Q: What is the target, and where does the binder sit on it? These are the starting sequences.

Target: MSHTVEWKARLHIFEDDEGTTKAHLVLDTGTTALTGHGAAHCHPADANVPEIGDELAAGRAMNDLARKLLQAAERDIEGTGAPRPGTHQAAGWLL

Binder: QVQLVESGGGLVQPGRSLRLSCAASGYTIKNKAMAWYRQAPGKQRELVASIVNVEDIFYADSVKGRFTISRDNGKNTVYLQMNSLKPEDTAVYYCNVWVRDYWGQGTQVTVSS

This is the structural model for those sequences.
């Protein structure tokens, strides 16, 4: 019937005293790991709301990770011997 | 059973170097996220460096340019090369399988005149 797998991720958020927030996200698939990075900068003249910097940096790290994961899937599809599409379409996955 | 064993800590003068090692058993580190953390007395544990591959390495700002994380997949071992050591680098250093919460016992690094 249905089959489930579990992947684990960890996000670290680093806030400095100068309004910079950095996020580092790791996804572990059990066989490999992928990372995503994001940052946000609060201009010194603006009100420092740490939650906004956290949200922006984290969201950007998640987008970066998503991009890397899709690239890994594309490479794995190519490894099945399917011809590389001239545009963006991998054989058998999204027609 | 996963086991991580850190070594290479010690007492050194400021400006000197140390190389920490983390030997893993019961877990293959190739293509896995590995990290070094440190904890100074009275402080929270902080991430120092992490590695997935040679193009995917993170350093905390406080150690960037001075510390280098690397691994030897053949020896199933992660390293932390620590150059230009400062008194504020004094801490217990822990190796970790990132996201899996496998931790070693730690190795003490003390930087003092």
């Amino acid at each position: 019937m249905s089959h489930t797998v579990e992947w684990k991720a960890r996000l670290h958020i680093f806030e400095d005293d100068e309004g910079t927030t950095k996020a580092h996200l790791v996804l572990d698939t059990g066989t490999t790991a992928l990372t995503g990075h994001g940052a946000a900068h609060c201009h010194p003249a603006d009100a420092n709301v740490p939650e906004i910097g956290d949200e922006l940096a984290a969201g950007r790290a998640m987008n970066d990770l998503a991009r890397k994961l899709l690239q890994a899937a594309e490479r794995d599809i190519e490894g099945t011997g399917a011809p590389r599409p001239g545009t963006h379409q991998a054989a058998g996955w999204l027609l | 059973q996963v086991q991580l064993v850190e070594s290479g800590g010690g007492l050194v003068q400021p400006g000197r170097s140390l190389r920490l090692s983390c030997a893993a058993s019961g877990y293959t580190i190739k293509n896995k996220a590995m990290a070094w953390y440190r904890q100074a007395p009275g402080k929270q544990r902080e991430l120092v460096a992490s590695i997935v591959n040679v193009e995917d390495i993170f350093y905390a700002d406080s150690v960037k340019g001075r510390f280098t994380i690397s691994r030897d997949n053949g020896k199933n071992t992660v390293y932390l090369q620590m150059n230009s050591l400062k008194p504020e680098d004094t801490a217990v250093y822990y190796c970790n399988v990132w996201v899996r919460d496998y931790w070693g016992q730690g190795t003490q690094v003390t930087v003092s005149s």

A: The target is a DUF1876 domain-containing protein, and the binder is a nanobody, numbered sequentially along its chain. It covers target strands bearing basic Lys8, Arg10 and Lys22, the rings of His12, Phe14 and His24, nonpolar Val26 and acidic Asp28, plus the loop from Gly30 to Thr32. All structures and binding effects here are computed predictions, not laboratory measurements.

Q: In what direction, if any, would S50E move binding?

A: Predicted binding stays put, so the edit is dropped. In CDR2, the binder's Ser50 only grazes target His24, whereas glutamate hydrogen-bonds to it and forms a salt bridge with target Arg10. The binder's Trp98 meanwhile shifts off target His12 and His24, which may cancel the gain.

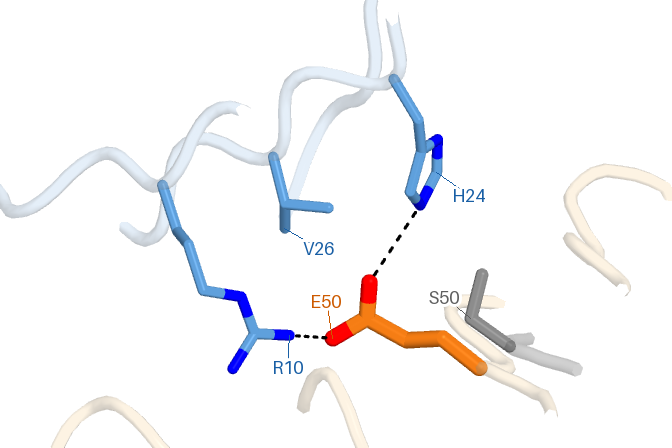
S50E near target Arg10, His24 and Val26, with the old side chain gray, the new one orange and target residues blue. These views use one predicted model apiece and draw its polar contacts as dashes; the description keeps to bonds found in a majority of the models.

Q: Would D101R disrupt binding?

A: Yes, predicted binding weakens. The binder's Asp101, in CDR3, forms a salt bridge with target Arg10, and the variant cannot be placed reliably. Setting two positive charges together probably turns attraction into repulsion.

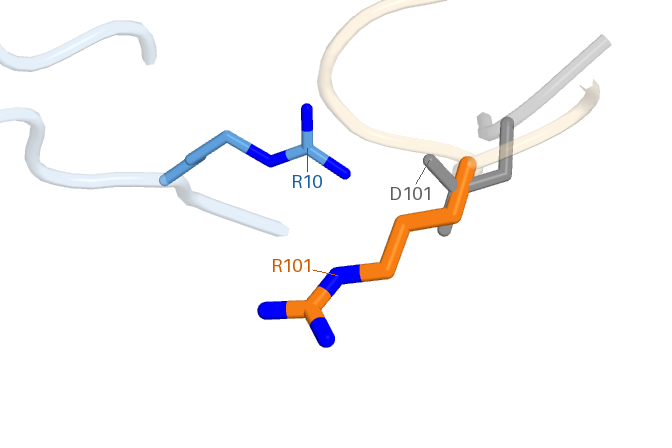
D101R beside target Arg10.

Q: Is W98E better, worse or the same as the running best?

A: Far better in the predictions, and it becomes the running best. The binder's Trp98, in CDR3, lies against target Arg10, His12, His24 and Val26. Glutamate still touches Val26, but makes a salt bridge with Arg10 and a hydrogen bond to His12. This patch seems to prefer a charged partner to aromatic bulk.

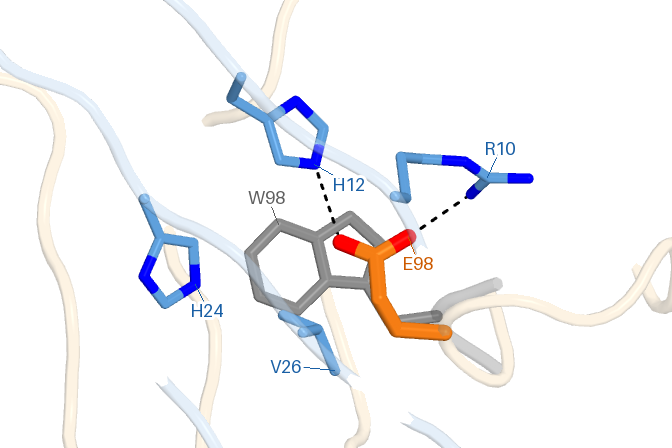
W98E among target Arg10, His12, His24 and Val26.

Q: Does S50T bind more poorly than the running best, as my colleague thinks?

A: No, it is predicted to bind more strongly, and it is kept. The binder's Thr50 hydrogen-bonds to target His24, which serine hardly reaches. The added methyl group may hold the hydroxyl in a useful orientation.

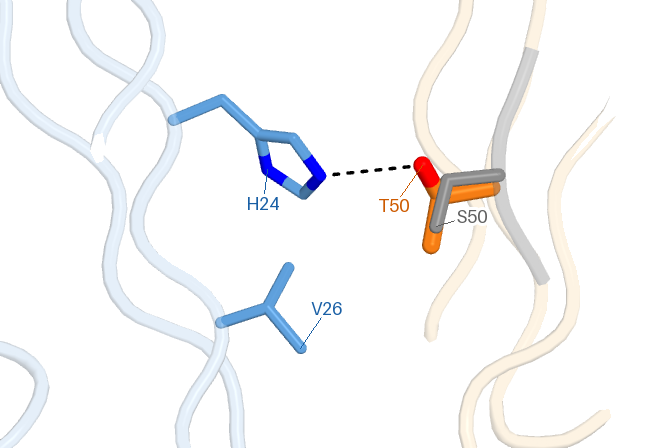
S50T beside target His24 and Val26.

Q: If we swap in F58W, does the binder hold on any differently?

A: Not in the predictions, so phenylalanine stays. The binder's Phe58, in CDR2, rests against target Phe14, His24 and His37. Tryptophan keeps Phe14 and His24 but not His37, so the larger ring apparently adds nothing.

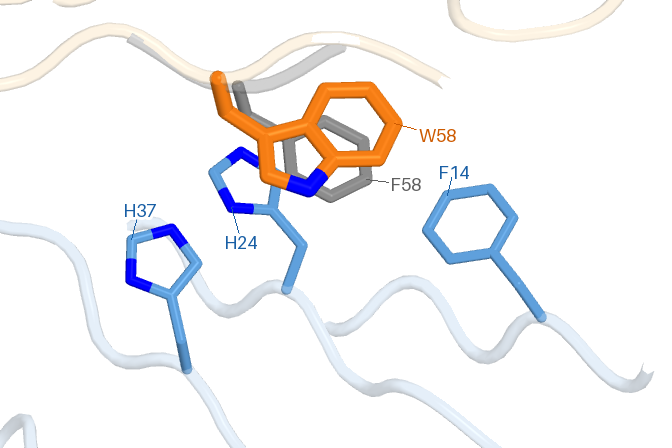
F58W against target Phe14, His24 and His37.

Q: Which way, if any, would V99P move binding?

A: Modelled binding holds level, and the edit is set aside. The binder's Val99, in CDR3, touches target Lys8, Ala9, Arg10, Val26 and Asp28. Proline gives up Val26 and adds a backbone hydrogen bond to Arg10, plausibly an even trade.

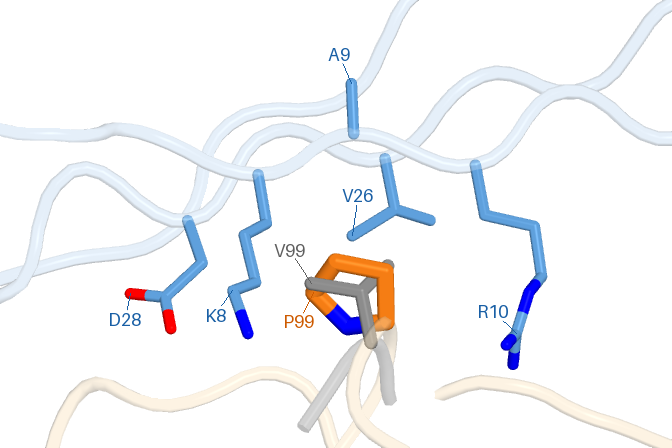
V99P among target Lys8, Ala9, Arg10, Val26 and Asp28.

Q: Would N31K/K32Q/D56S/F58M disrupt binding?

A: Yes, predicted binding falls sharply. The binder's Lys31 and Gln32, in CDR1, still meet the target loop, its Ser56 keeps a hydrogen bond to target Thr35 but loses the packing, and its Met58 leaves target His37. Elsewhere, binder Asp61 and Asp101 lose their salt bridges to target Lys22 and Arg10. Those losses may matter, but no single edit can be blamed.

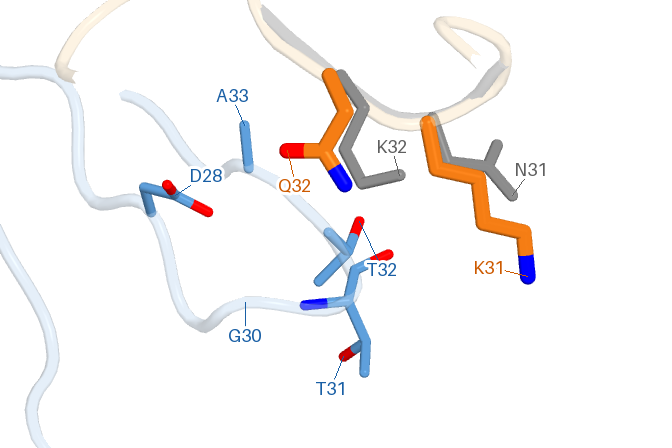
N31K/K32Q near target Asp28, Gly30, Thr31, Thr32 and Ala33.

Q: How does R100L compare with the running best: better, worse or the same?

A: About the same by prediction, so it is not adopted. The binder's Arg100, in CDR3, makes a salt bridge with target Asp28 and a hydrogen bond to the backbone of target Gly30. Leucine keeps only the packing against Asp28, suggesting that those polar links bring little net benefit.

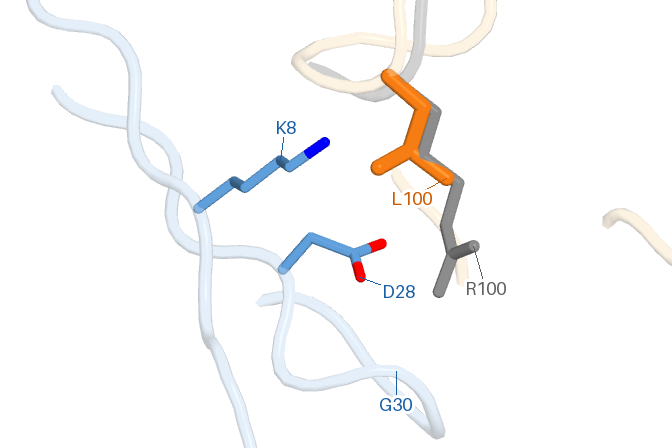
R100L near target Lys8, Asp28 and Gly30.

Q: Does A33K/V52W/F58Y/D101Q bind more poorly than the running best, as my colleague thinks?

A: Yes, it is predicted to be far worse, with no dependable bound arrangement. The binder's Ala33 and Val52 both sit near target Ala33, where larger side chains may not fit, and its Gln101 lacks the charge that pairs with target Arg10. The trial cannot separate these effects from the added hydroxyl on binder Tyr58.

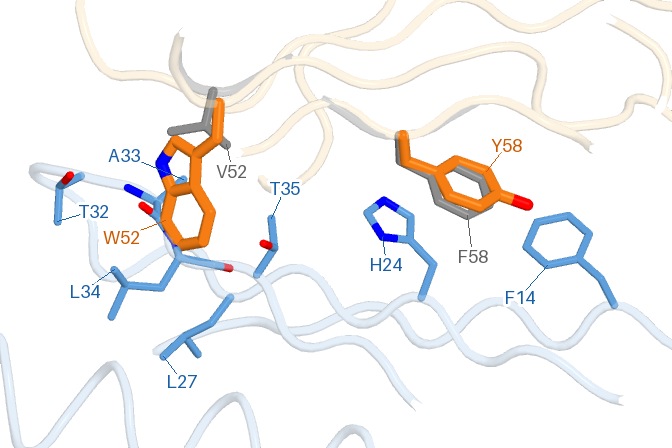
V52W/F58Y laid onto the earlier design's pose, near target Phe14, His24, Ala33 and Thr35.

Q: With E98Y swapped in, does the binder's hold change?

A: Yes, its predicted hold is much weaker. The binder's Tyr98 still hydrogen-bonds to target His12 and touches target Arg10 and Val26, but cannot form a salt bridge. Binder Asp61 also loses target Lys22. Together with the tryptophan result, this points to negative charge as glutamate's advantage.

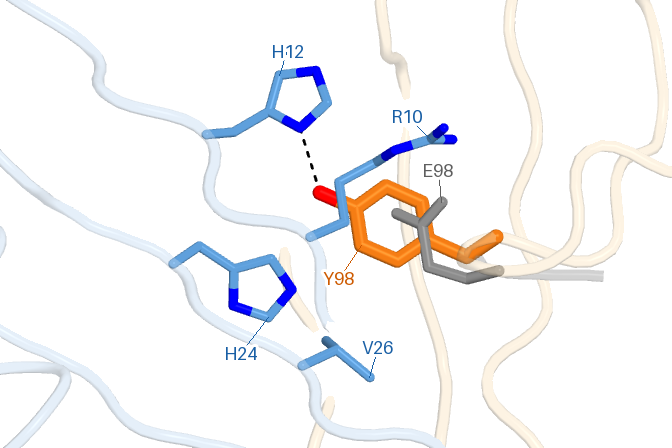
E98Y among target Arg10, His12, His24 and Val26.

Q: In what direction, if any, would F58T move binding?

A: Downward, in the predictions. The binder's Thr58 reaches target His24 and His37 but not Phe14, and binder Thr50 loses its hydrogen bond to His24. Since tryptophan keeps Phe14 and is tolerated, a ring that reaches it seems useful.

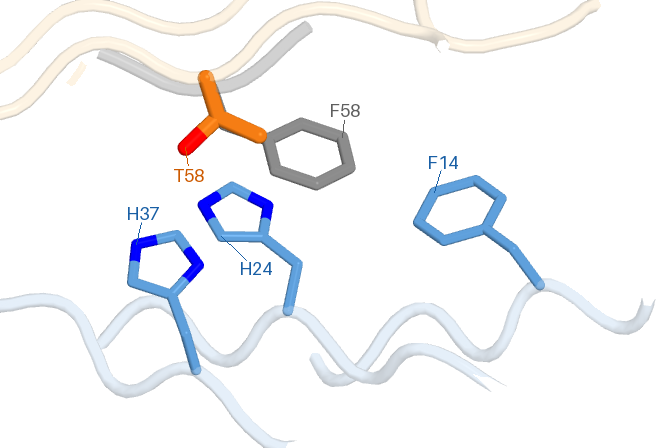
F58T near target Phe14, His24 and His37.

Q: Would V99Y disrupt binding?

A: Yes, the predicted loss is large, and no trustworthy pose emerges. The binder's Val99 nestles among target Lys8, Ala9, Arg10, Val26 and Asp28. Compact proline fits there too, so tyrosine is probably too big.

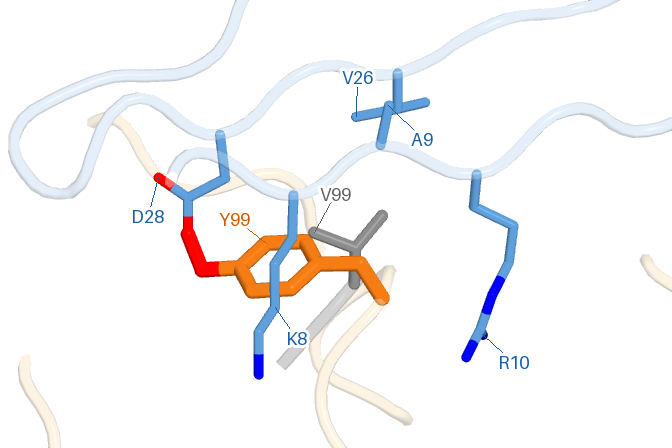
V99Y with target Lys8, Ala9, Arg10, Val26 and Asp28.

Q: Is K32R/M34I/V99P/R100L better, worse or the same as the running best?

A: Predicted binding is better, and all these edits carry forward. Where the binder's Lys32 only leans on target Thr31, Arg32 adds a salt bridge to target Asp28, a hydrogen bond to the Gly30 backbone and contact with Thr32. It thus takes over the polar links of binder Arg100, whose replacement, leucine, lies against target Lys8 and Asp28.

Binder Pro99 keeps most of valine's contacts, and binder position 34 has no consistent target contact before or after. V99P and R100L are each neutral alone, so the gain may come from the other edits or from the combination.

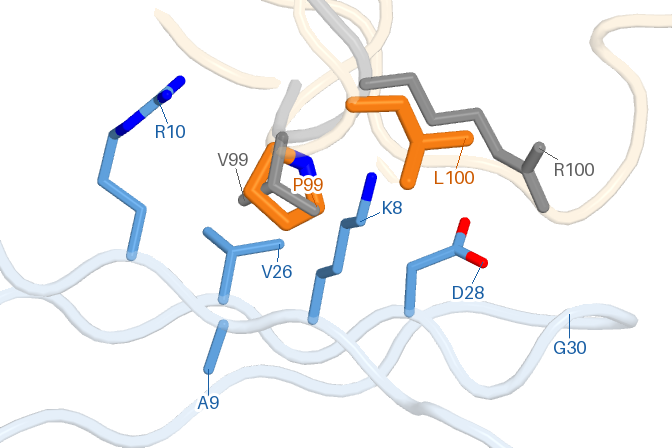
V99P/R100L near target Lys8, Arg10, Asp28 and Gly30.

Q: Does R32N bind more poorly than the running best, as my colleague thinks?

A: No, expected binding is comparable, though arginine stays. The binder's Asn32 gives up the loop contacts and trades the salt bridge with target Asp28 for a hydrogen bond. Binder Glu98 regains a hydrogen bond to target His12, lost in the previous trial, which may compensate. A positive charge here appears dispensable.

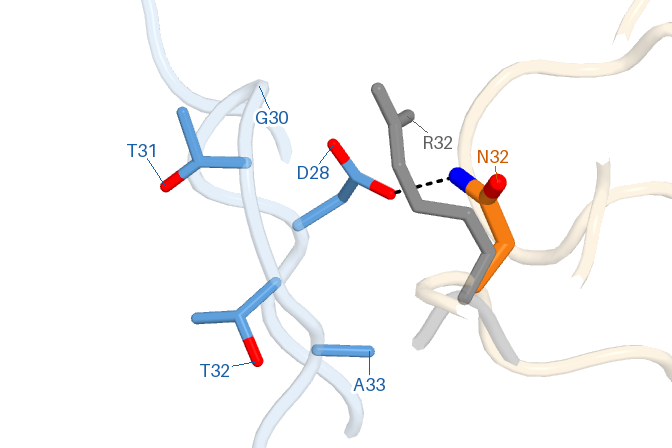
R32N near target Asp28, Gly30, Thr31 and Thr32.

Q: If we swap in N31Y/R32L/E98L/P99E, does the binder hold on any differently?

A: Yes, its computed hold is far weaker, and its placement is uncertain. The leucines cannot keep the salt bridges to target Asp28 and Arg10, and binder Glu99 would bring a like charge near Asp28. Any of these, or the bulk of binder Tyr31, could contribute.

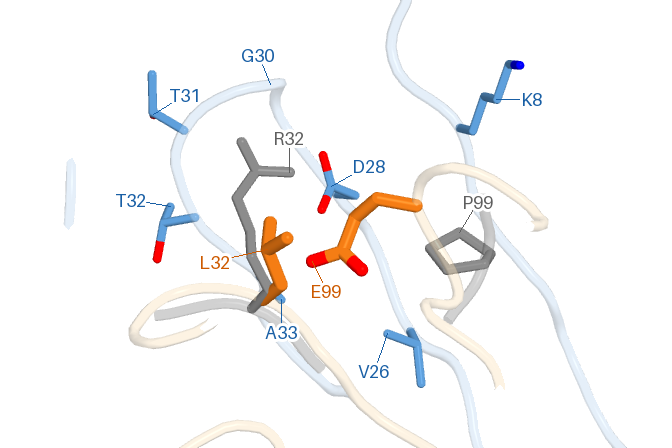
R32L/P99E laid onto the earlier design's pose, near target Lys8, Val26, Asp28 and Thr31.

Q: Which way, if any, would N31D move binding?

A: Neither way in the predictions, so asparagine remains. The binder's Asp31 loses packing against target Thr32 but keeps the backbone hydrogen bonds to target Thr32 and Ala33. Reliance on the backbone may explain the tolerance.

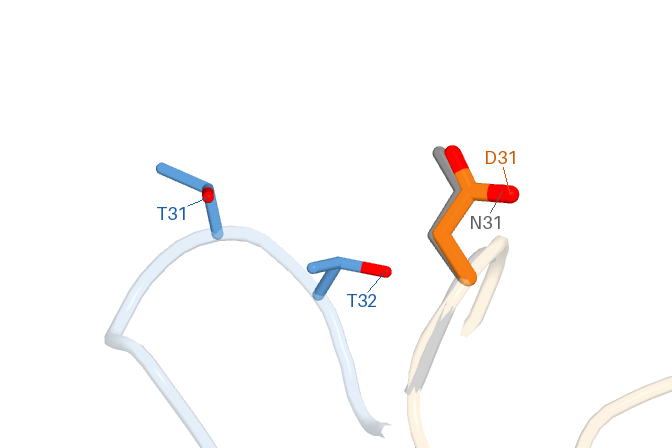
N31D beside target Thr31 and Thr32.

Q: Would R32K/I34M/T50S/P99V disrupt binding?

A: Yes, these reversions lower predicted binding. The binder's Lys32 keeps the links to target Asp28 and Gly30 but leaves Thr32, and its Ser50 loses the hydrogen bond to target His24. Binder Val99 regains target Val26, while binder Leu100 loses target Lys8. The earlier S50T gain makes position 50 a plausible contributor, though this trial does not isolate it.

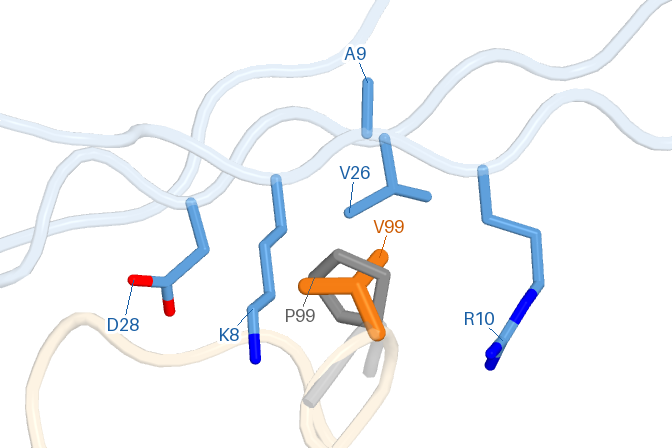
P99V among target Lys8, Ala9, Arg10, Val26 and Asp28.

Q: Which design is best overall?

A: The one carrying K32R/M34I/S50T/W98E/V99P/R100L. It is predicted to bind far better than the start, with a confidently modelled interface.

Its sequence: QVQLVESGGGLVQPGRSLRLSCAASGYTIKNRAIAWYRQAPGKQRELVATIVNVEDIFYADSVKGRFTISRDNGKNTVYLQMNSLKPEDTAVYYCNVEPLDYWGQGTQVTVSS

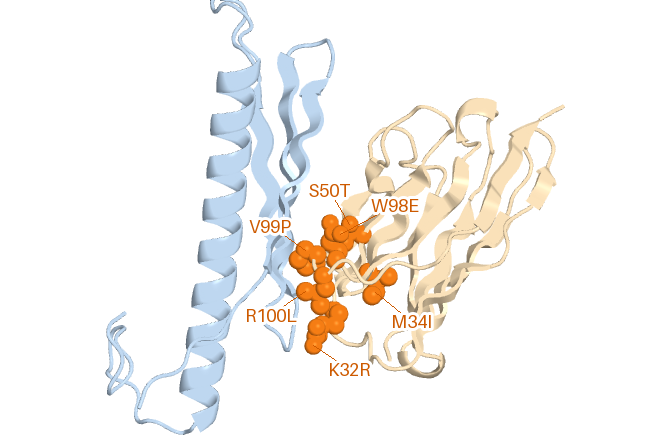
The final complex, with the target pale blue, the binder pale orange and side chains that differ from the start as orange spheres.

Q: What does this target want from a binder?

A: The predictions favor acidic side chains at binder positions 98 and 101, both facing target Arg10. They also favor threonine at 50 for target His24, an aromatic ring at 58 for target Phe14, and compact valine or proline at 99. At binder position 32, either arginine or asparagine can partner target Asp28, while 100 accepts leucine.

They disfavor aromatic residues at binder position 98, bulk at 99, a short side chain at 58 and positive charge at 101. An added salt bridge is not enough by itself: glutamate reaches target Arg10 from either 50 or 98, but improves predicted binding only at 98.